The target is the bacterial sulfur carrier protein ThiS.

Target sequence: MNVTVNGTTRQLPGATSIADLLKELGVSSEGTAVALNGAVVPRKEHGTTMLAAEDVVEVIRAVAGG

Starting nanobody, numbered sequentially along the chain: QVQLVESGGGLVQPGGSLRLSCAASGFTFSSHFMTWVRQAPGKGPEWIAVILTNGGAARTDSTKGRFTISRDNAKNTLYLQMTSLKPEDTALYYCAKYDIINQDLEIGYRGPGTQVTVSS

Predicted structure:
Amino acid sequence: MNVTVNGTTRQLPGATSIADLLKELGVSSEGTAVALNGAVVPRKEHGTTMLAAEDVVEVIRAVAGG
Amino acid sequence: QVQLVESGGGLVQPGGSLRLSCAASGFTFSSHFMTWVRQAPGKGPEWIAVILTNGGAARTDSTKGRFTISRDNAKNTLYLQMTSLKPEDTALYYCAKYDIINQDLEIGYRGPGTQVTVSS
């Protein structure tokens, strides 16, 4: 399925959670905020929130720097 | 030229309240995620909260229920409402603007900060 992550389209397996996406990107759920289609997803829900085709995900690094 | 200018800090007694403001200019404020970060003396930066363009927000668990981030897109202003302040909240508080940098959503600019000191 196609999902947009920080403005870039990625192809992901059809059973991909937000937690799975963060693992694939190499980022920790701690110190990262996630928005799905304009709505904040609480950190405790990352593992149970599933992505769908055409979802727009913003992965927001919570601290300054790279 | 991007500018972020924080205000509203000061000396406050424990249990007190402060409202920090961050005046933004030089970019389309309503199109950027914004954040508050604090840094206590001798410590690294600590993220407080982020707010989306539509007003949706996430915040650190350690300040949950005491600090509220908000924005007024018509006034190009970001806010942090702080209540029940404790001495451990003493820090330099600064606002920051998110940008997409190398396909990452990262802080691209931060203000000089406003000092908050909580002491009896």

All structures and binding effects here are computed, not measured, and may be mistaken.

The first variant is A57V+D104V, in the binder's CDR2 and CDR3. The start has no reliable placement on the target, so neither old residue has assignable contacts. By the model, the variant is far more likely to bind, and it becomes the baseline. Val104 rests against target Leu25, Val59 and Arg61, while Val57 only grazes target Val40. Replacing a carboxylate beside nonpolar residues plausibly helps, though neither mutation is tested alone.

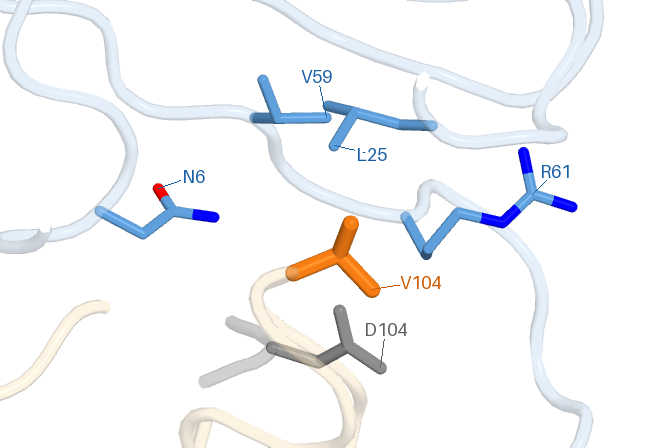
D104V near target Leu25, Val59 and Arg61, with the old side chain gray, the new one orange and target residues blue. Here and below, any dashes link polar atoms that lie close in one sampled model; the text follows the consensus of the predictions, so the two can differ.

V104Q+I107L changes that valine along with CDR3's Ile107, which brushes target Val63 and Ala64. The pair is predicted to be very harmful. The binder loses its defined placement, perhaps because a polar amide suits the patch around target Leu25 and Val59 poorly.

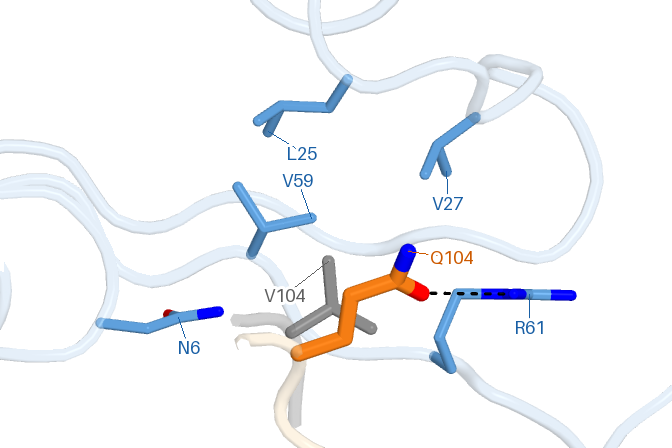
V104Q beside target Leu25, Val59 and Arg61.

F33L+I107L repeats the mutation at 107 and changes CDR1's Phe33, which lies against target Glu58 and Ile60. This variant is inferior by the score. Leu107 packs against target Val63, but Leu33 reaches only Ile60, suggesting that the broader ring covers this strand better.

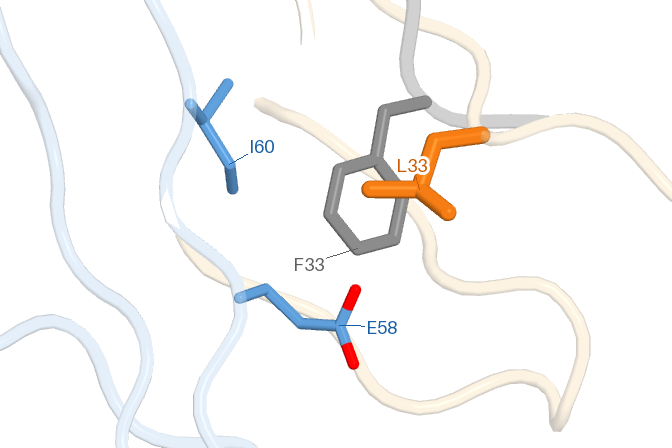
F33L beside target Glu58 and Ile60.

In L52N+Y98F+I100N, CDR2's Leu52 and CDR3's Tyr98 start out touching target Ile60. The tyrosine also hydrogen-bonds to the target's Arg61 backbone, and binder Ile100 meets target Asn6. The model makes binding far less likely. No dependable pose remains; losing the tyrosine hydroxyl and making two nonpolar contacts polar could each contribute.

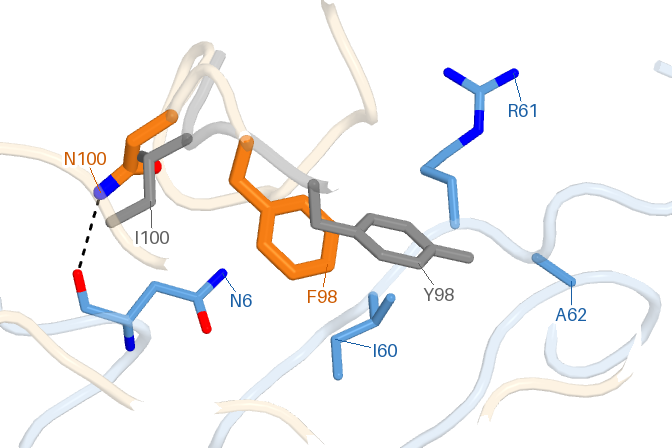
Y98F and I100N with target Asn6, Ile60 and Arg61.

F33K+L105Y replaces the ring over target Glu58 and Ile60, together with CDR3's Leu105, which contacts target Asn6, Val59 and Ile60 and pairs its backbone with Val59 and Arg61. The result is far inferior by the score. Lys33 forms a salt bridge to target Glu58 and Tyr105 keeps the backbone pairing, but framework Val37 and Pro45 lose target Ala64. Local gains may come at the price of shifting the whole binder.

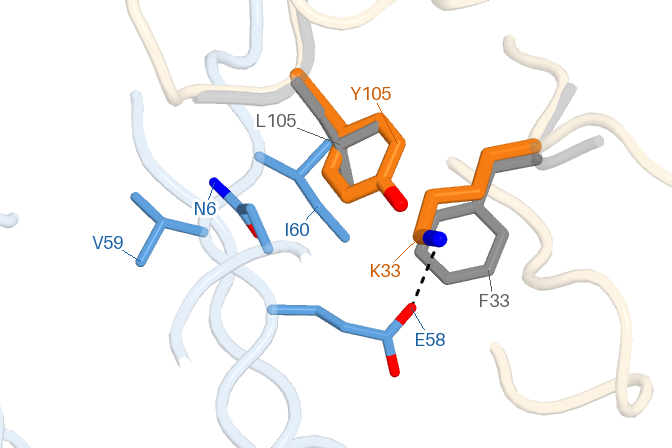
L105Y and F33K with target Asn6, Glu58, Val59 and Ile60.

I100V+E106Q alters two CDR3 residues that lean on target Asn6 and Arg61, respectively. It is predicted to be helpful, and both mutations join the baseline. The new residues keep the same partners, so the contacts do not explain the gain.

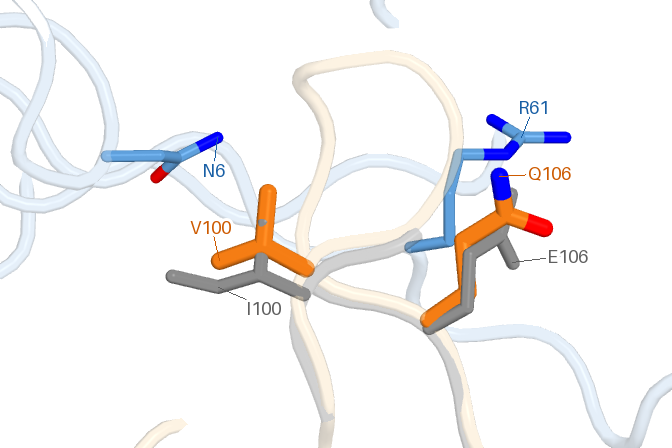
E106Q and I100V beside target Arg61 and Asn6.

F33M+A58P changes the ring on target Glu58 and Ile60, plus CDR2's Ala58, which touches target Val40. By the model, this variant is much less likely to bind. Its placement is uncertain, possibly because proline constrains the CDR2 backbone or methionine lacks the ring's flat face.

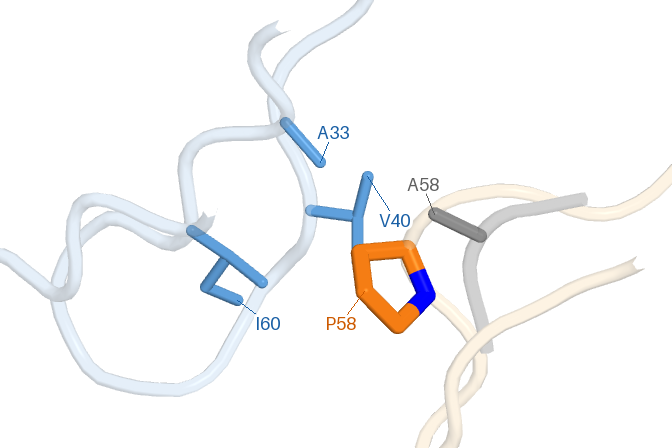
A58P, laid onto the earlier design's pose, near target Ala33, Val40 and Ile60.

Y98I+L105I replaces two residues that both contact target Ile60 and hydrogen-bond to the Arg61 backbone. It is far inferior by the score, with no settled pose. Isoleucine cannot supply the tyrosine's hydrogen bond, and its branching near the backbone may fit poorly at 105.

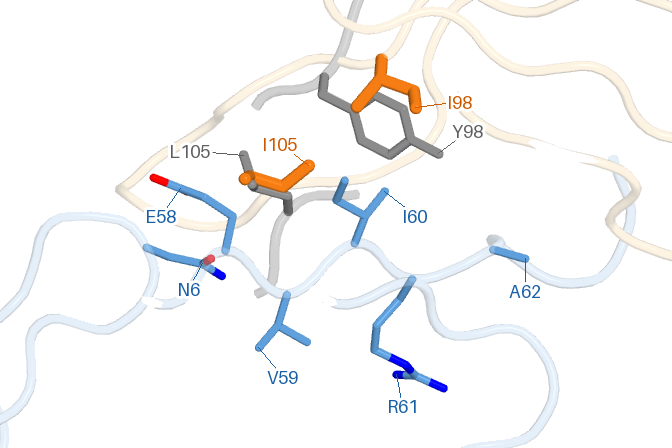
L105I and Y98I with target Val59, Ile60 and Arg61.

Q103G+L105S changes the leucine on target Asn6, Val59 and Ile60, and CDR3's Gln103, which hydrogen-bonds to target Arg10 and, through its backbone, to Asn6. The combination is predicted to be very harmful. Both positions keep their backbone bonds, but the Arg10 bond disappears and Ser105 packs only against Ile60. Lost side-chain contacts or glycine's flexibility could be responsible; the pair cannot tell us which.

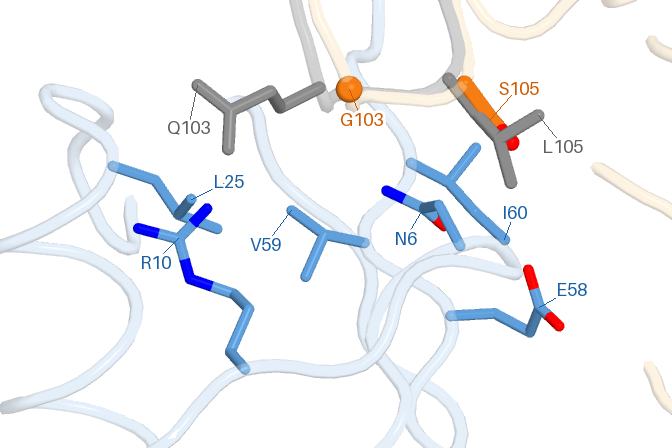
L105S and Q103G with target Asn6, Arg10, Val59 and Ile60.

F33H+Y98D substitutes both aromatic residues that touch target Ile60. Binding becomes far less likely, by the model, and no clear pose emerges. A short, charged aspartate is probably a poor cover for that hydrophobic side chain, and histidine adds further polarity.

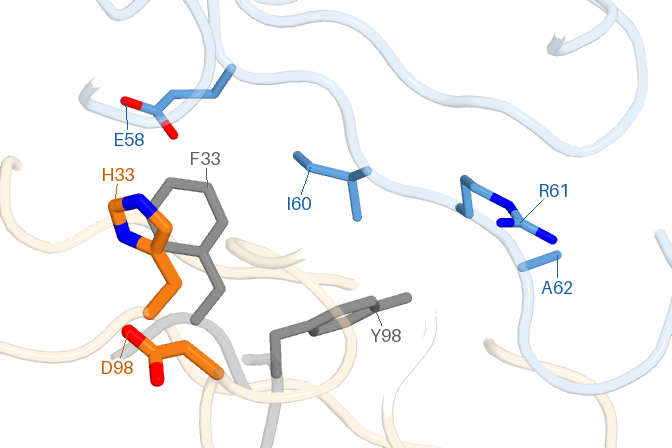
F33H and Y98D near target Glu58, Ile60 and Arg61.

Y98K+L105V+I107V changes two CDR3 contacts with target Ile60 and Arg61, plus the light touch on Val63 and Ala64. By the score it is greatly inferior. The binder cannot be placed reliably, perhaps because lysine brings charge to a nonpolar contact while both valines shorten the loop's reach.

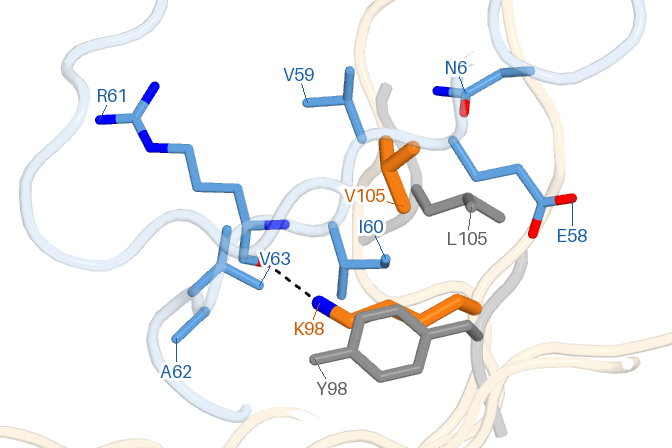
L105V and Y98K with target Val59, Ile60 and Arg61.

F33K+Y98T returns to the two rings around target Ile60. The mutations are predicted to be strongly harmful. With no trustworthy pose, we can only infer that any attraction between lysine and target Glu58 fails to replace aromatic packing and the tyrosine's hydrogen bond.

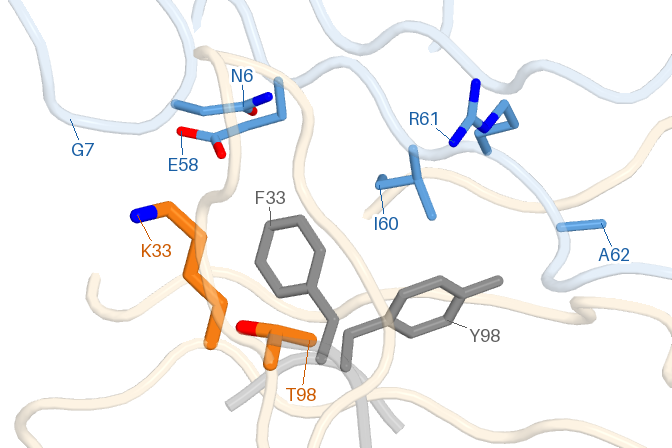
F33K and Y98T near target Glu58, Ile60 and Arg61.

In V104W+I107L, the old valine sits on target Val59 and Arg61, and the isoleucine skims Val63 and Ala64. The model rates binding as much less likely and finds no firm placement. Since Leu107 was compatible with a pose alongside F33L, tryptophan's bulk is the likelier problem.

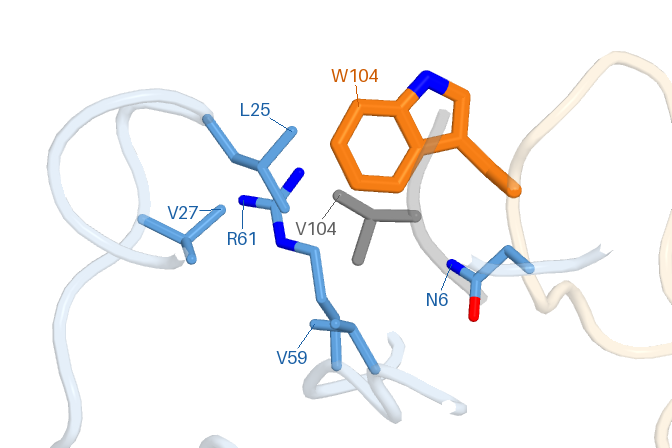
V104W among target Leu25, Val27, Val59 and Arg61.

F33K+A58D+Y98Q changes both rings on target Ile60 and the alanine on target Val40. This variant is far inferior by the score, and its pose is unresolved. All three replacements are polar or charged, and burying them against nonpolar surface is probably costly.

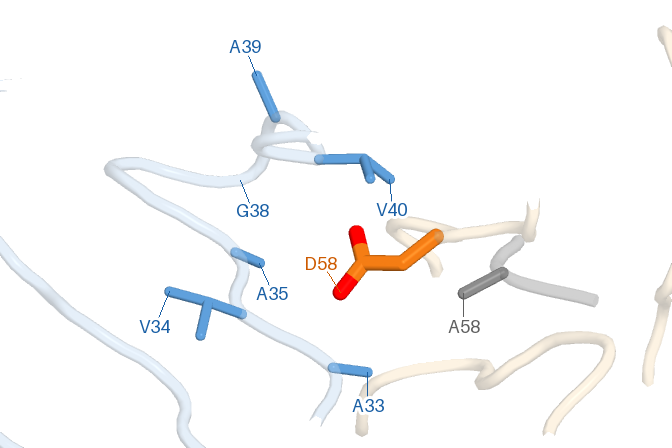
A58D near target Ala33, Ala35 and Val40.

V104Q+L105F alters neighbors that together cover target Asn6 and Val59 through Arg61. It is predicted to be very harmful. Gln104 makes only glancing contacts, and Phe105 loses the backbone bond to target Val59. Binder Val100 and Gln106 also lose their partners, suggesting that CDR3 is partly displaced.

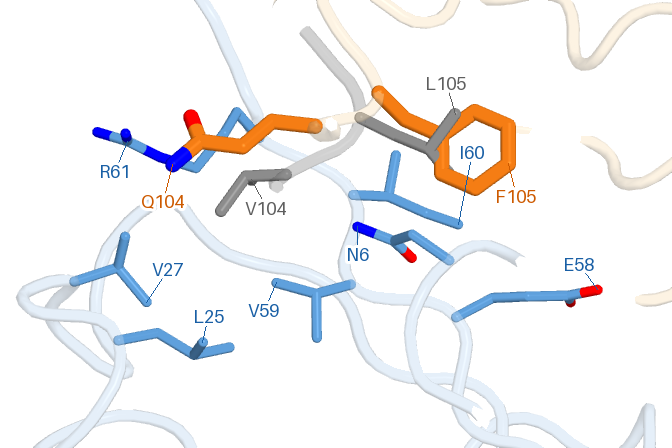
L105F and V104Q with target Asn6, Val59, Ile60 and Arg61.

L105V+I107N changes the leucine paired with target Val59 and Arg61 and the isoleucine near Val63 and Ala64. By the model, binding is far less likely. No convincing pose remains, as in the other variants with a β-branched residue at 105, although each carries additional mutations that could be responsible.

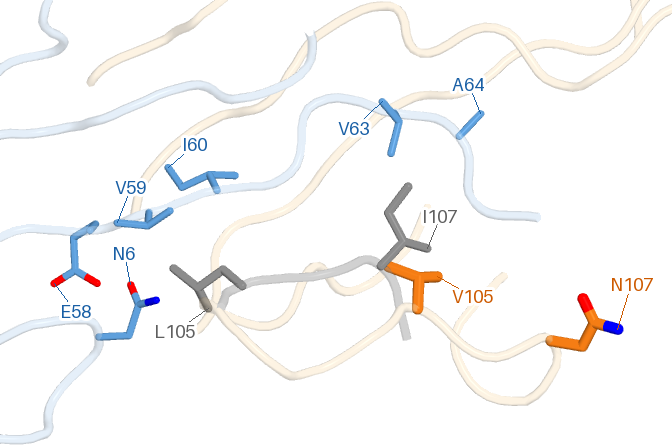
L105V and I107N, laid onto the earlier design's pose, with target Val59, Ile60, Val63 and Ala64.

G56L+A58F+L105S changes CDR2's Gly56, which has no steady partner, Ala58 on target Val40, and Leu105 on target Asn6, Val59 and Ile60. The variant is superior by the score and becomes the baseline. Leu56 reaches target Ala39 and Val40, and Phe58 spreads across Ala33, Val34, Ala35, Val40 and Ile60. Ser105 retains the backbone pairing and the Ile60 contact.

Elsewhere, binder Leu52 and Gln103 gain contacts with target Ile60 and Val5, respectively, while binder Val37 and Asn54 lose theirs with Ala64 and Gly38. The wider hydrophobic coverage by CDR2 plausibly outweighs the reduced packing at 105; serine itself need not be beneficial.

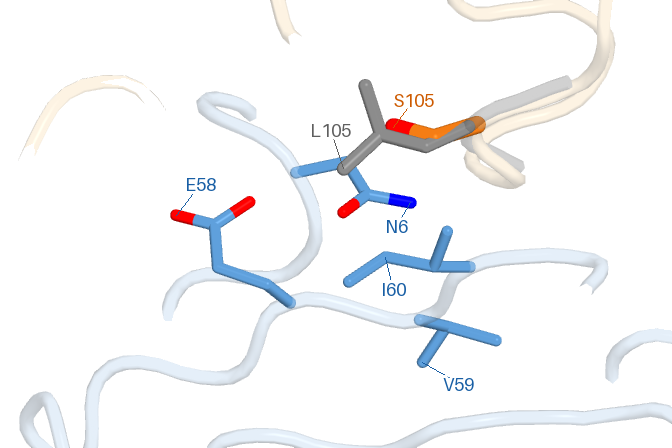
L105S beside target Asn6, Glu58, Val59 and Ile60.

L56A+Y98L+Q103M changes the leucine on target Ala39 and Val40, the tyrosine on Ile60 and Arg61, and the glutamine now hydrogen-bonded to Val5, Asn6, Thr8 and Arg10. The set is predicted to be very harmful. Ala56 and Leu98 scarcely reach the target. Met103 packs against target Val5, Thr8 and Leu25 but keeps only the backbone hydrogen bond to Asn6. Binder Trp47, Leu52 and Val104 also lose contacts, consistent with a general loosening.

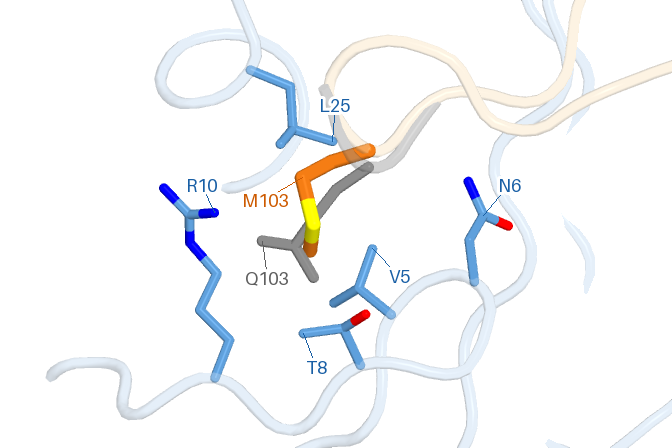
Q103M among target Val5, Asn6, Thr8, Arg10 and Leu25.

The best design overall carries G56L+A57V+A58F+I100V+D104V+L105S+E106Q and is, by the model, far more likely to bind than the start.

Its sequence: QVQLVESGGGLVQPGGSLRLSCAASGFTFSSHFMTWVRQAPGKGPEWIAVILTNGLVFRTDSTKGRFTISRDNAKNTLYLQMTSLKPEDTALYYCAKYDVINQVSQIGYRGPGTQVTVSS

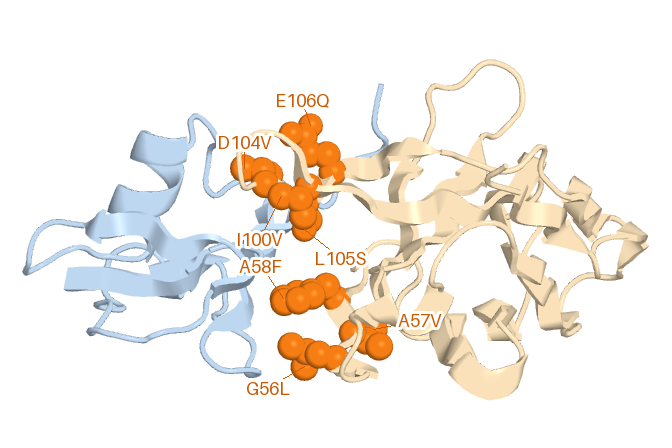
The final complex, with the target pale blue, the binder pale orange and side chains that differ from the start as orange spheres.

The predictions favor a binder that surrounds target Ile60 with nonpolar and aromatic side chains: Phe33, Leu52, Phe58 and Tyr98, whose hydroxyl can also bond to the target's Arg61 backbone. Large hydrophobic residues at binder positions 56 and 58 extend this coverage to target Val40, while framework Pro45 and Trp47 meet the target loop around Ala64.

In CDR3, they favor a hydrogen-bonding glutamine at 103, a compact hydrophobic residue at 104, and a residue at 105 that preserves backbone pairing with target Val59 and Arg61, such as leucine or, alongside the enlarged CDR2 side chains, serine. Because every mutation came with others, the cautions are inferences: avoid replacing the rings at 33 and 98, proline or charge at 58, polar or very bulky residues at 104, and aromatic or β-branched ones at 105.